# Antibody recognition of a Micrococcales mRNA interferase

The target was an mRNA interferase from Micrococcales, a type of enzyme that cleaves RNA. Its binding site comprised an exposed strand, the surrounding loops and a short helix bearing an acidic residue.

Target sequence: MLIARGDVVWVDPGTPRGSAPAVLRPAVVVQEDWLNASDIATVVIVPLTSNLRLGAFPGNVVVPAAATGLEHDSVAVVSQVGPVSRECLEPYPVGRLPPHVMGEISTGIRLVLGV

Starting antibody Fv, heavy-chain and light-chain variable domains: VH: EVQLVESGGGLVQPGGSLRLSCAASGFTILSKALNWVRQAPGKGLEWVGEISGKFMDSTTHYAESVKGRFTISRDDSKNSLYLQMNSLKTEDTAVYYCARFLKLVFPSKNADGRQQPWGQGTTVTVSS VL: DIVMTQTPLSLSVTPGQPASISCKSSQSLLDDEGDNLLNWVLQKPGQSPQRLIYEASNRFSGVPDRFSGSGSGTDFTLKISRVEAEDVGVYYCMQILSFPTFGQGTKLEIK

Folding the sequences together gives this model.
């Protein structure tokens, strides 16, 4: 298995409709490892942004660069949690978030989804 | 190493047809948007068209100069992109490149080069 | 279509001297995240285009630090602080905010 919950990965979900550019962005795998180990074709992720202002939005989590393996501090944008095809992930994680950060992200997801 | 290699160029008469291939290595093309760009002799670069990733329905878009004559497709089992060129004109004479263009949300040396290759090009000559 | 205009179209530079190339777009290249979707490529004689700068100011891996990009919105500049013989070729700006378009190219020669 190439991926695990808490992994920080680069994701290219393909070109959006119209003329918008293709985008490569970092994300956190939030899918449980029993699903990651299965044949399921999708992976549930939360995107990361360098726009630190979004850290003030309820449920979002500020993540230091040292925790992500990225070159800059980031914010996990929990309202954008969603699936991507497993094939849209880069094969090698850049890092893995500590358990307490993953706990904050999980809490934020529950907040924005009302569960 | 991420690489794109074009092939299938040659000499063809006006009104003829030709199919170009672009083989990818070091990455899979399945989910990726890919582009064709051409360069006429002694001229600048001109975008020809794009195909989106499989999970965006492999939607195609074309420059006006080639619309209706050129078709972009992919074969994921061969990790390859194709450009079918029909009703060729002398002004289609060019070196044809395949390339990937993307926005990188975080500037990063670890990611910037791996997913944005240009091929070496293949030459198409449309002449009587 | 977004029109890209480069100036000058030709430069002749003494080795060791600086060079500067301007690129202007017919509309802003800022996206909704505040990033400028402007790239620079170099085509050396007899070669395919190679990547230099992405998103206005970021060097691709392996690009020497004598190359720098700047600008925002509609006005962009590529600078070479100290031109070397290997820098000869044609420089293109290109935008990817929409379906890609290229500047006319700037030919750099050594005198």
């Amino acid at each position: 298995m190439l991926i695990a919950r808490g992994d920080v990965v680069w994701v290219d979900p393909g070109t959006p409709r119209g003329s918008a550019p293709a985008v490569l962005r970092p994300a956190v795998v939030v899918q449980e490892d029993w699903l990651n180990a299965s044949d399921i074709a999708t992976v549930v992720i939360v995107p990361l942004t360098s726009n630190l202002r979004l850290g003030a939005f309820p449920g979002n989590v500020v993540v230091p660069a040292a925790a992500t393996g990225l070159e800059h501090d980031s914010v996990a944008v929990v309202s954008q949690v969603g699936p991507v095809s497993r094939e849209c992930l880069e094969p090698y994680p850049v890092g893995r978030l500590p358990p307490h950060v993953m706990g904050e992200i999980s809490t934020g997801i529950r907040l924005v989804l009302g569960v | 190493e991420v690489q794109l290699v074009e092939s299938g160029g040659g000499l063809v008469q006006p009104g003829g047809s030709l199919r170009l291939s672009c083989a990818a290595s070091g990455f899979t093309i399945l989910s990726k948007a890919l582009n064709w760009v051409r360069q006429a002799p002694g001229k600048g670069l001109e975008w020809v068209g794009e195909i989106s990733g499989k999970f965006m329905d492999s939607t195609t878009h074309y420059a006006e100069s080639v619309k209706g004559r050129f078709t972009i497709s992919r074969d994921d089992s061969k990790n390859s992109l194709y450009l079918q060129m029909n009703s060729l004109k002398t002004e289609d004479t060019a070196v044809y490149y395949c390339a990937r263009f993307l926005k990188l949300v975080f500037p990063s040396k670890n990611a910037d080069g791996r997913q944005q290759p240009w091929g070496q090009g293949t030459t198409v000559t449309v002449s009587s | 279509d977004i029109v890209m205009t480069q100036t000058p179209l030709s430069l002749s530079v003494t080795p060791g001297q600086p060079a500067s190339i301007s690129c202007k777009s017919s509309q802003s290249l800022l996206d909704d995240e505040g990033d400028n979707l402007l790239n620079w490529v170099l085509q050396k004689p007899g070669q395919s285009p190679q990547r230099l700068i992405y998103e206005a100011s970021n060097r691709f891996s392996g690009v020497p630090d004598r190359f720098s990009g700047s600008g925002s919105g509609t006005d962009f500049t590529l600078k070479i602080s100290r031109v070397e013989a290997e820098d000869v070729g044609v420089y293109y700006c290109m935008q990817i905010l929409s379906f890609p378009t290229f500047g006319q190219g700037t030919k750099l020669e050594i005198k």

All structures and outcomes came from computational prediction, with nothing measured in an assay. Residues were numbered sequentially along each chain, without an antibody numbering scheme.

Initially, heavy-chain CDR-H3 formed backbone hydrogen bonds with target A22 and L24, while CDR-H1 and CDR-H2 reached target E87 and C88. Light-chain E33 formed a salt bridge with target R25. Each variant was built on, and compared with, the best design so far, termed the working design.

## CDR-H3 and the light-chain flank

The first variant carried heavy-chain S108G, removing a serine that lay against target W10. The mutation was predicted to make a better binder, and it entered the working design. The glycine only grazed target E71, but heavy-chain N110 now met target L24, and light-chain D32 and E33 hydrogen-bonded to target N51 and T49, respectively. Replacing serine may have let the loop settle differently.

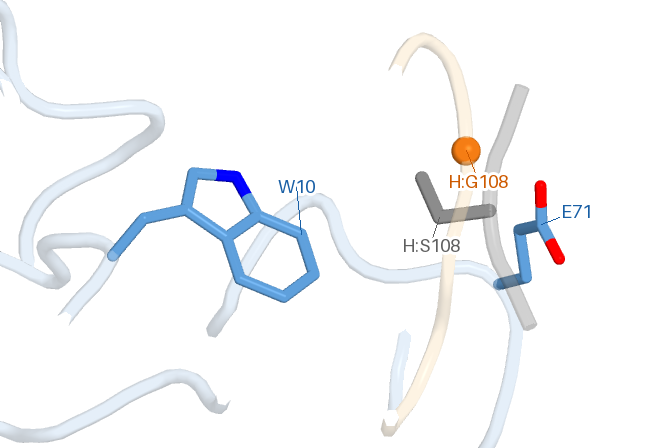
Heavy-chain S108G near target W10 and E71, with the old side chain gray, the new orange and target residues blue. Dashes in these pictures mark polar contacts in a single prediction; the text goes by what most predictions agree on, which may be fewer bonds.

Heavy-chain R100N, N110Y and Q115M replaced an arginine salt-bridged to target D12 and two residues resting on target L24. Predicted binding went down sharply. The variant could not be placed reliably, so its contacts were unknown; loss of the positive charge was one possible cause.

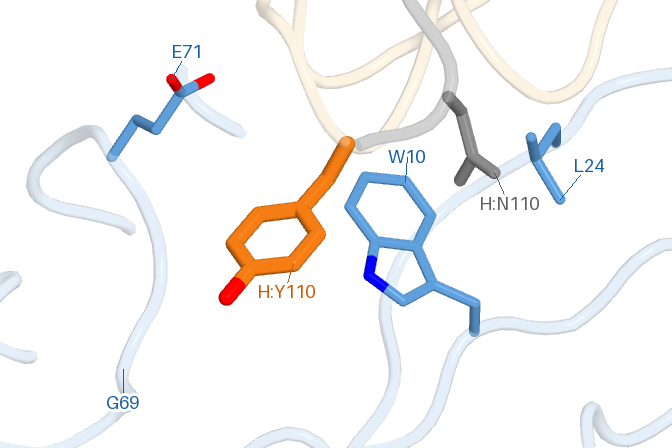
Heavy-chain N110Y with target W10, L24, G69 and E71.

The next variant combined heavy-chain E50Q and G108S with light-chain D35S and F99L. The first three positions had brushed target T15, E71 and S50, respectively, while the phenylalanine covered target G18 and S19. Incorporating these mutations reduced computed affinity. Heavy-chain Q50 and light-chain S35 made no stable contact, and the leucine retained only target S19. Two contacts gained with glycine disappeared, suggesting that the return to serine contributed.

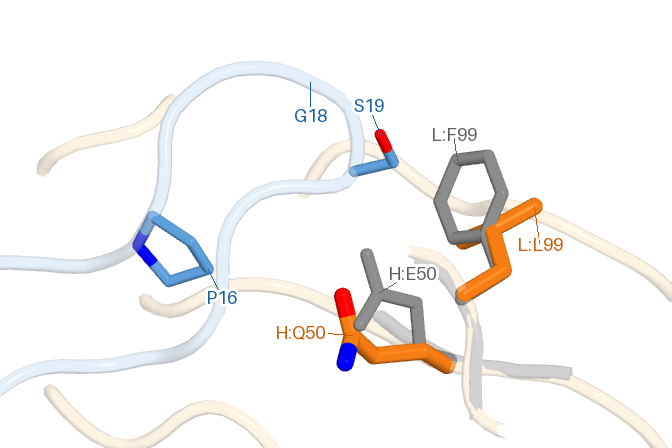
Light-chain F99L and heavy-chain E50Q near target P16, G18 and S19, with the old binder superposed on the new pose.

## CDR-H1 and the target strand

Heavy-chain S31I, K32Y and N110V were tried with light-chain S98Q. In that order, the original residues had contacted target C88, grazed D12 and E90, rested on L24 and hydrogen-bonded to S19. The variant was expected to fall far short of the working design in binding. No dependable pose emerged, leaving crowding by the bulkier CDR-H1 residues a conjecture.

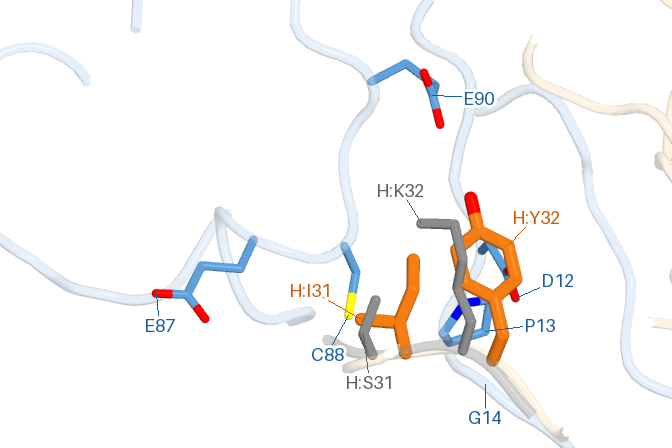
Heavy-chain S31I and K32Y, superposed on the earlier design's pose, near target D12, E87, C88 and E90.

Heavy-chain L30S, S31A, V105S and F106I altered two patches. L30 and S31 had lain against target E87 and C88; V105 had paired with the target L24 backbone, and F106 had sat among target P26, T49, S50, L70, H72 and S74. This variant showed a gain in predicted affinity and became the working design.

Heavy-chain S30 now hydrogen-bonded to target E87, and heavy-chain A31 to the target G14 backbone. Heavy-chain S105 added a second bond to the target L24 backbone, while the isoleucine kept all the phenylalanine's partners except target S74. Small hydroxyl groups plausibly suited these polar partners better than hydrocarbon did, although no mutation was isolated.

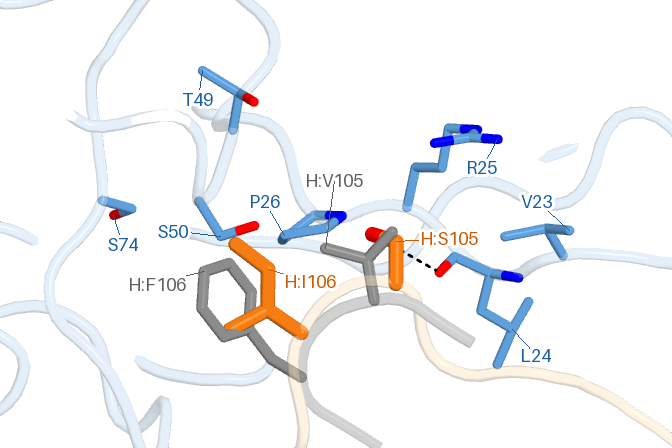
Heavy-chain F106I and V105S with target L24, R25, P26, T49, S50 and S74.

Heavy-chain K103I replaced a lysine that touched target V23 and paired through its backbone with target A22 and L24. It was predicted to make a much poorer binder. Those interactions all persisted, and light-chain I96 replaced light-chain L37 against target P21. The contacts did not explain so large a loss.

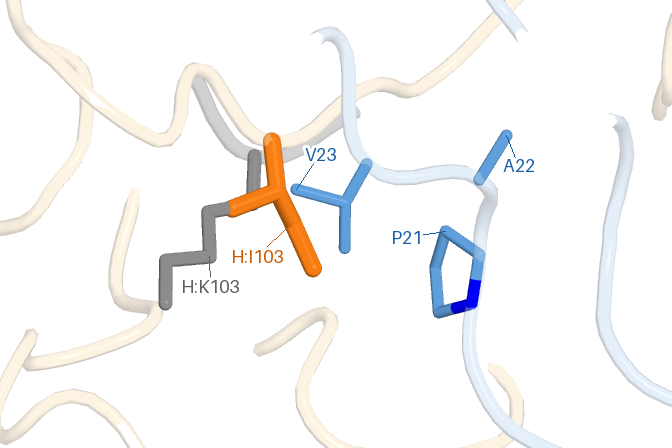
Heavy-chain K103I beside target P21, A22 and V23.

Heavy-chain S30Y exchanged the serine hydrogen-bonded to target E87 for tyrosine. Modelled binding went down. The ring leaned on the glutamate without bonding to it, and the salt bridge from heavy-chain K54 to that residue disappeared. A bulky side chain probably disrupted the polar network around the carboxylate.

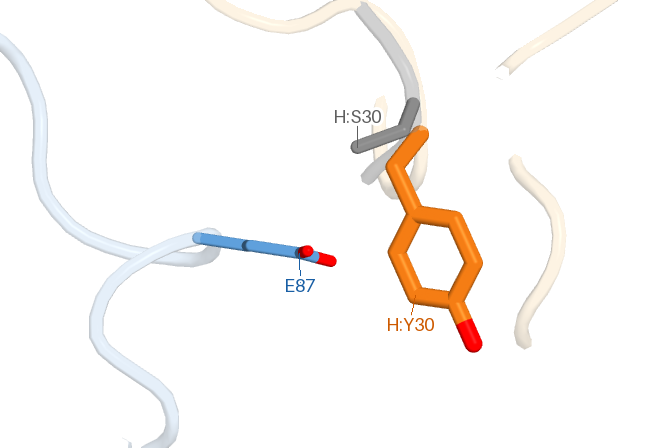
Heavy-chain S30Y beside target E87.

## CDR-H2 and the sides of CDR-H3

Heavy-chain A31Y, M56Y, R100K and R114V were introduced together. The alanine had contacted target G14 and E87, the methionine target G14 to P16, and the arginines target D12 and E90, and Y92, respectively. The combination greatly reduced predicted affinity. The lysine preserved both salt bridges and both tyrosines found contacts, but heavy-chain F27, K54 and F55 lost their interactions with target P91, E87 and S85. Added bulk at position 31 may have displaced its neighbours.

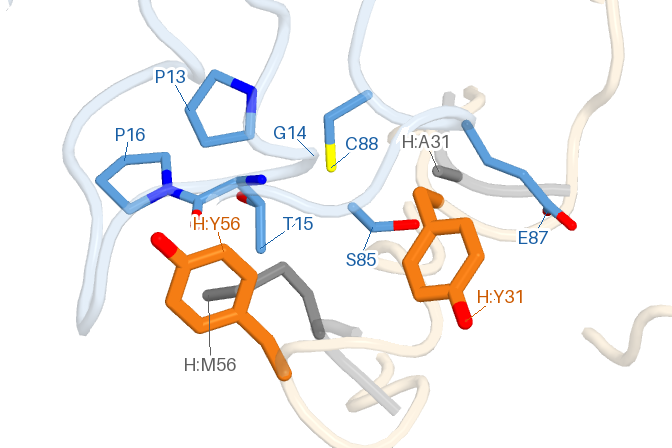
Heavy-chain M56Y and A31Y with target P13 to P16, S85, E87 and C88.

Another variant joined heavy-chain M56Y to G108P and R114E. The methionine had lain along target G14 to P16, the glycine had skimmed target W10 and G69 to E71, and the arginine had rested on target Y92. It was expected to surpass the working design in binding, and all three mutations were retained. The proline settled against target W10, the tyrosine covered target G14 and T15, and the glutamate scarcely reached target Y92. Proline may have stiffened the loop while offering the tryptophan a nonpolar surface, though its share was unresolved.

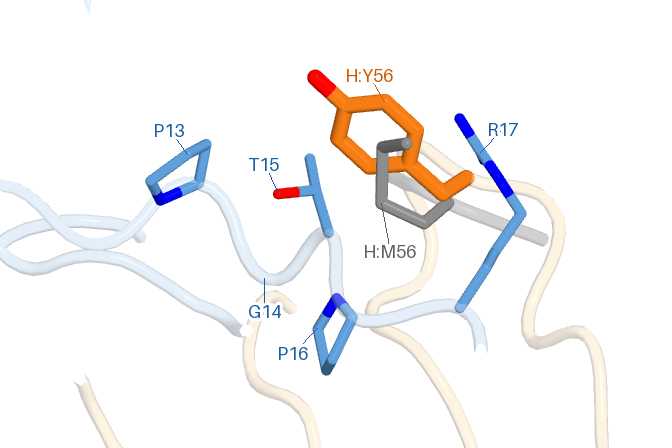
Heavy-chain M56Y along target P13 to R17.

Heavy-chain Y56K and R100K, with light-chain F99I, changed the tyrosine on target G14 and T15, the arginine paired with target E90 and the phenylalanine on target G18. The variant showed a large loss of computed affinity. Its pose was too uncertain to reveal why, although two aromatic surfaces had been removed.

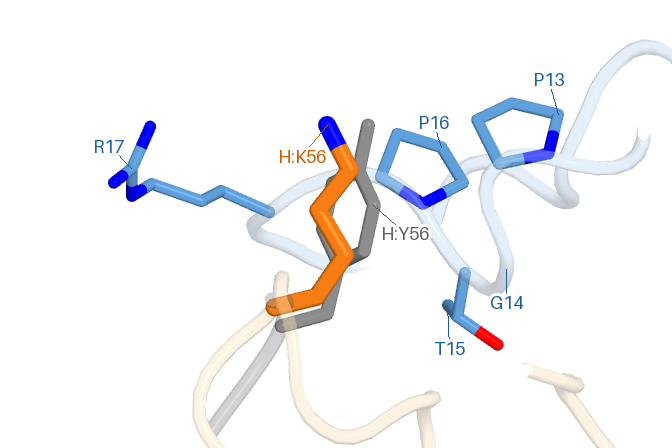
Heavy-chain Y56K along target P13 to R17.

## The surface around target W10 and L24

Heavy-chain K32H, L104Y and Q115M replaced a lysine bonded to the target E87 backbone and two residues touching target L24. They were predicted to leave a far poorer binder. The histidine engaged target L24 and E90 and the tyrosine added target W10, but the methionine had no stable partner. Heavy-chain S30 and A31 also released target E87, suggesting that the new contacts could not compensate for disruption there.

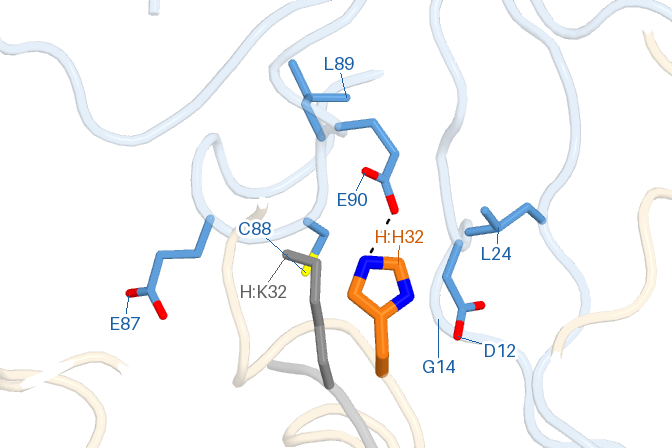
Heavy-chain K32H with target D12, L24, E87 and E90.

Heavy-chain S30Y, S105W and Q115N altered the serines hydrogen-bonded to target E87 and L24, and the glutamine resting on the latter. Predicted binding dropped steeply. The tryptophan spread over target V23, R25 and P26 and kept the backbone pairing, while the asparagine stayed on target L24. Both serine side-chain bonds vanished, as did salt bridges to target E87 and R25, losses that probably outweighed the added packing.

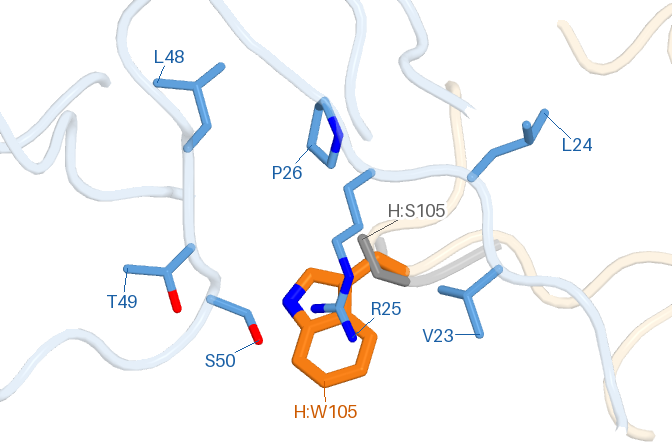
Heavy-chain S105W with target V23 to P26 and L48 to S50.

Heavy-chain K103V, L104F and P108Y were combined with light-chain S98Q. The original residues had, respectively, run along target A22 to L24, contacted L24, rested on W10 and brushed S19. These mutations markedly reduced modelled affinity. The valine kept the backbone pairing, both aromatics touched target W10, and the glutamine remained peripheral. Heavy-chain L102 and K109, however, lost target A22 and G69. The rings may have shifted the loop, but replacing K103 had already been costly alone.

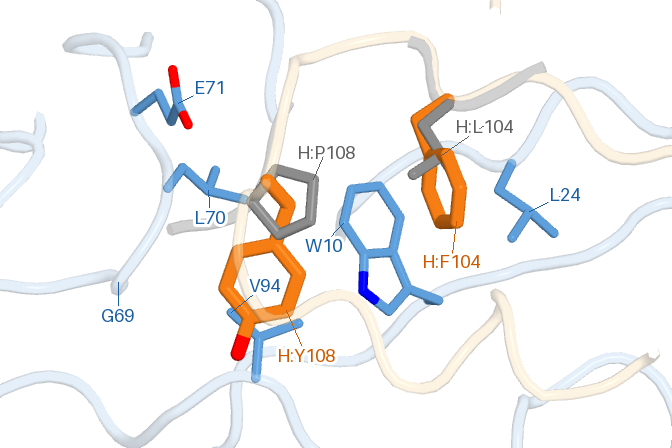
Heavy-chain P108Y and L104F with target W10, L24, G69, L70 and V94.

Heavy-chain F55H, K109Y and Q115F accompanied light-chain S98G. The phenylalanine had covered target S85 and C88, the lysine target G69 to E71 and the glutamine target L24, while the serine grazed target S19. The variant was expected to fall short of the working design in binding. The histidine only skimmed target E87 and C88, whereas the other positions kept their contacts and heavy-chain F115 added target W10. Weaker packing at position 55 was thus a plausible cause.

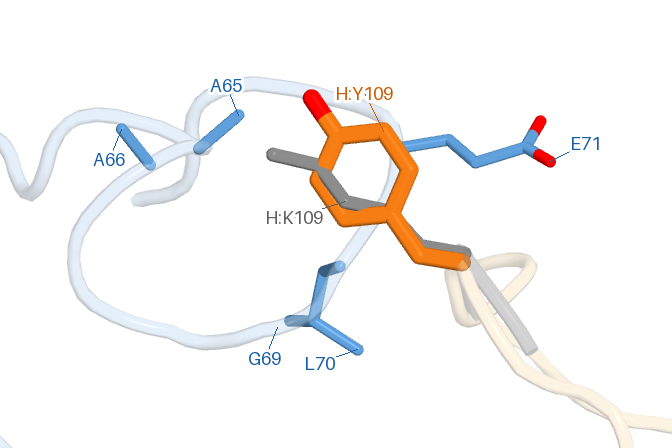
Heavy-chain K109Y with target A65, A66 and G69 to E71.

## The whole interface

The best design carried heavy-chain L30S, S31A, M56Y, V105S, F106I, S108P and R114E, with an unchanged light chain. It was predicted to bind far better than the start.

Final sequences: VH: EVQLVESGGGLVQPGGSLRLSCAASGFTISAKALNWVRQAPGKGLEWVGEISGKFYDSTTHYAESVKGRFTISRDDSKNSLYLQMNSLKTEDTAVYYCARFLKLSIPPKNADGEQQPWGQGTTVTVSS VL: DIVMTQTPLSLSVTPGQPASISCKSSQSLLDDEGDNLLNWVLQKPGQSPQRLIYEASNRFSGVPDRFSGSGSGTDFTLKISRVEAEDVGVYYCMQILSFPTFGQGTKLEIK

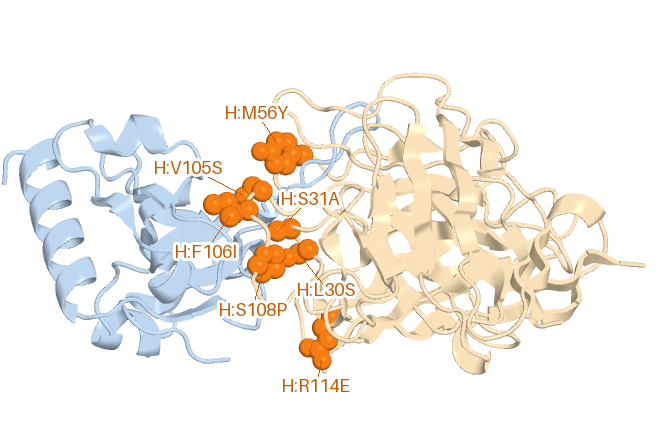
The final complex, with the target pale blue, the binder pale orange and side chains differing from the start as orange spheres.

The predictions favored a heavy-chain CDR-H3 paired with the backbone of target A22 and L24, with lysine at 103 and a small hydroxyl at 105. Compact nonpolar residues at heavy-chain 104, 106 and 108 met target L24, P26 and W10. Around target E87 and C88, they favored small heavy-chain residues at 30 and 31, lysines at 32 and 54, and phenylalanine at 55. Heavy-chain R100 and light-chain E33 complemented the charges of target E90 and R25.

The clearest changes to avoid, each isolated, were isoleucine at heavy-chain 103, tyrosine at 30 and serine in place of glycine at 108. Aromatics at heavy-chain 31, 104, 105 and 108, and replacements of R100, were disfavored only in combinations. Overall, the predictions favored preserving hydrogen bonds and charge pairs over adding bulk.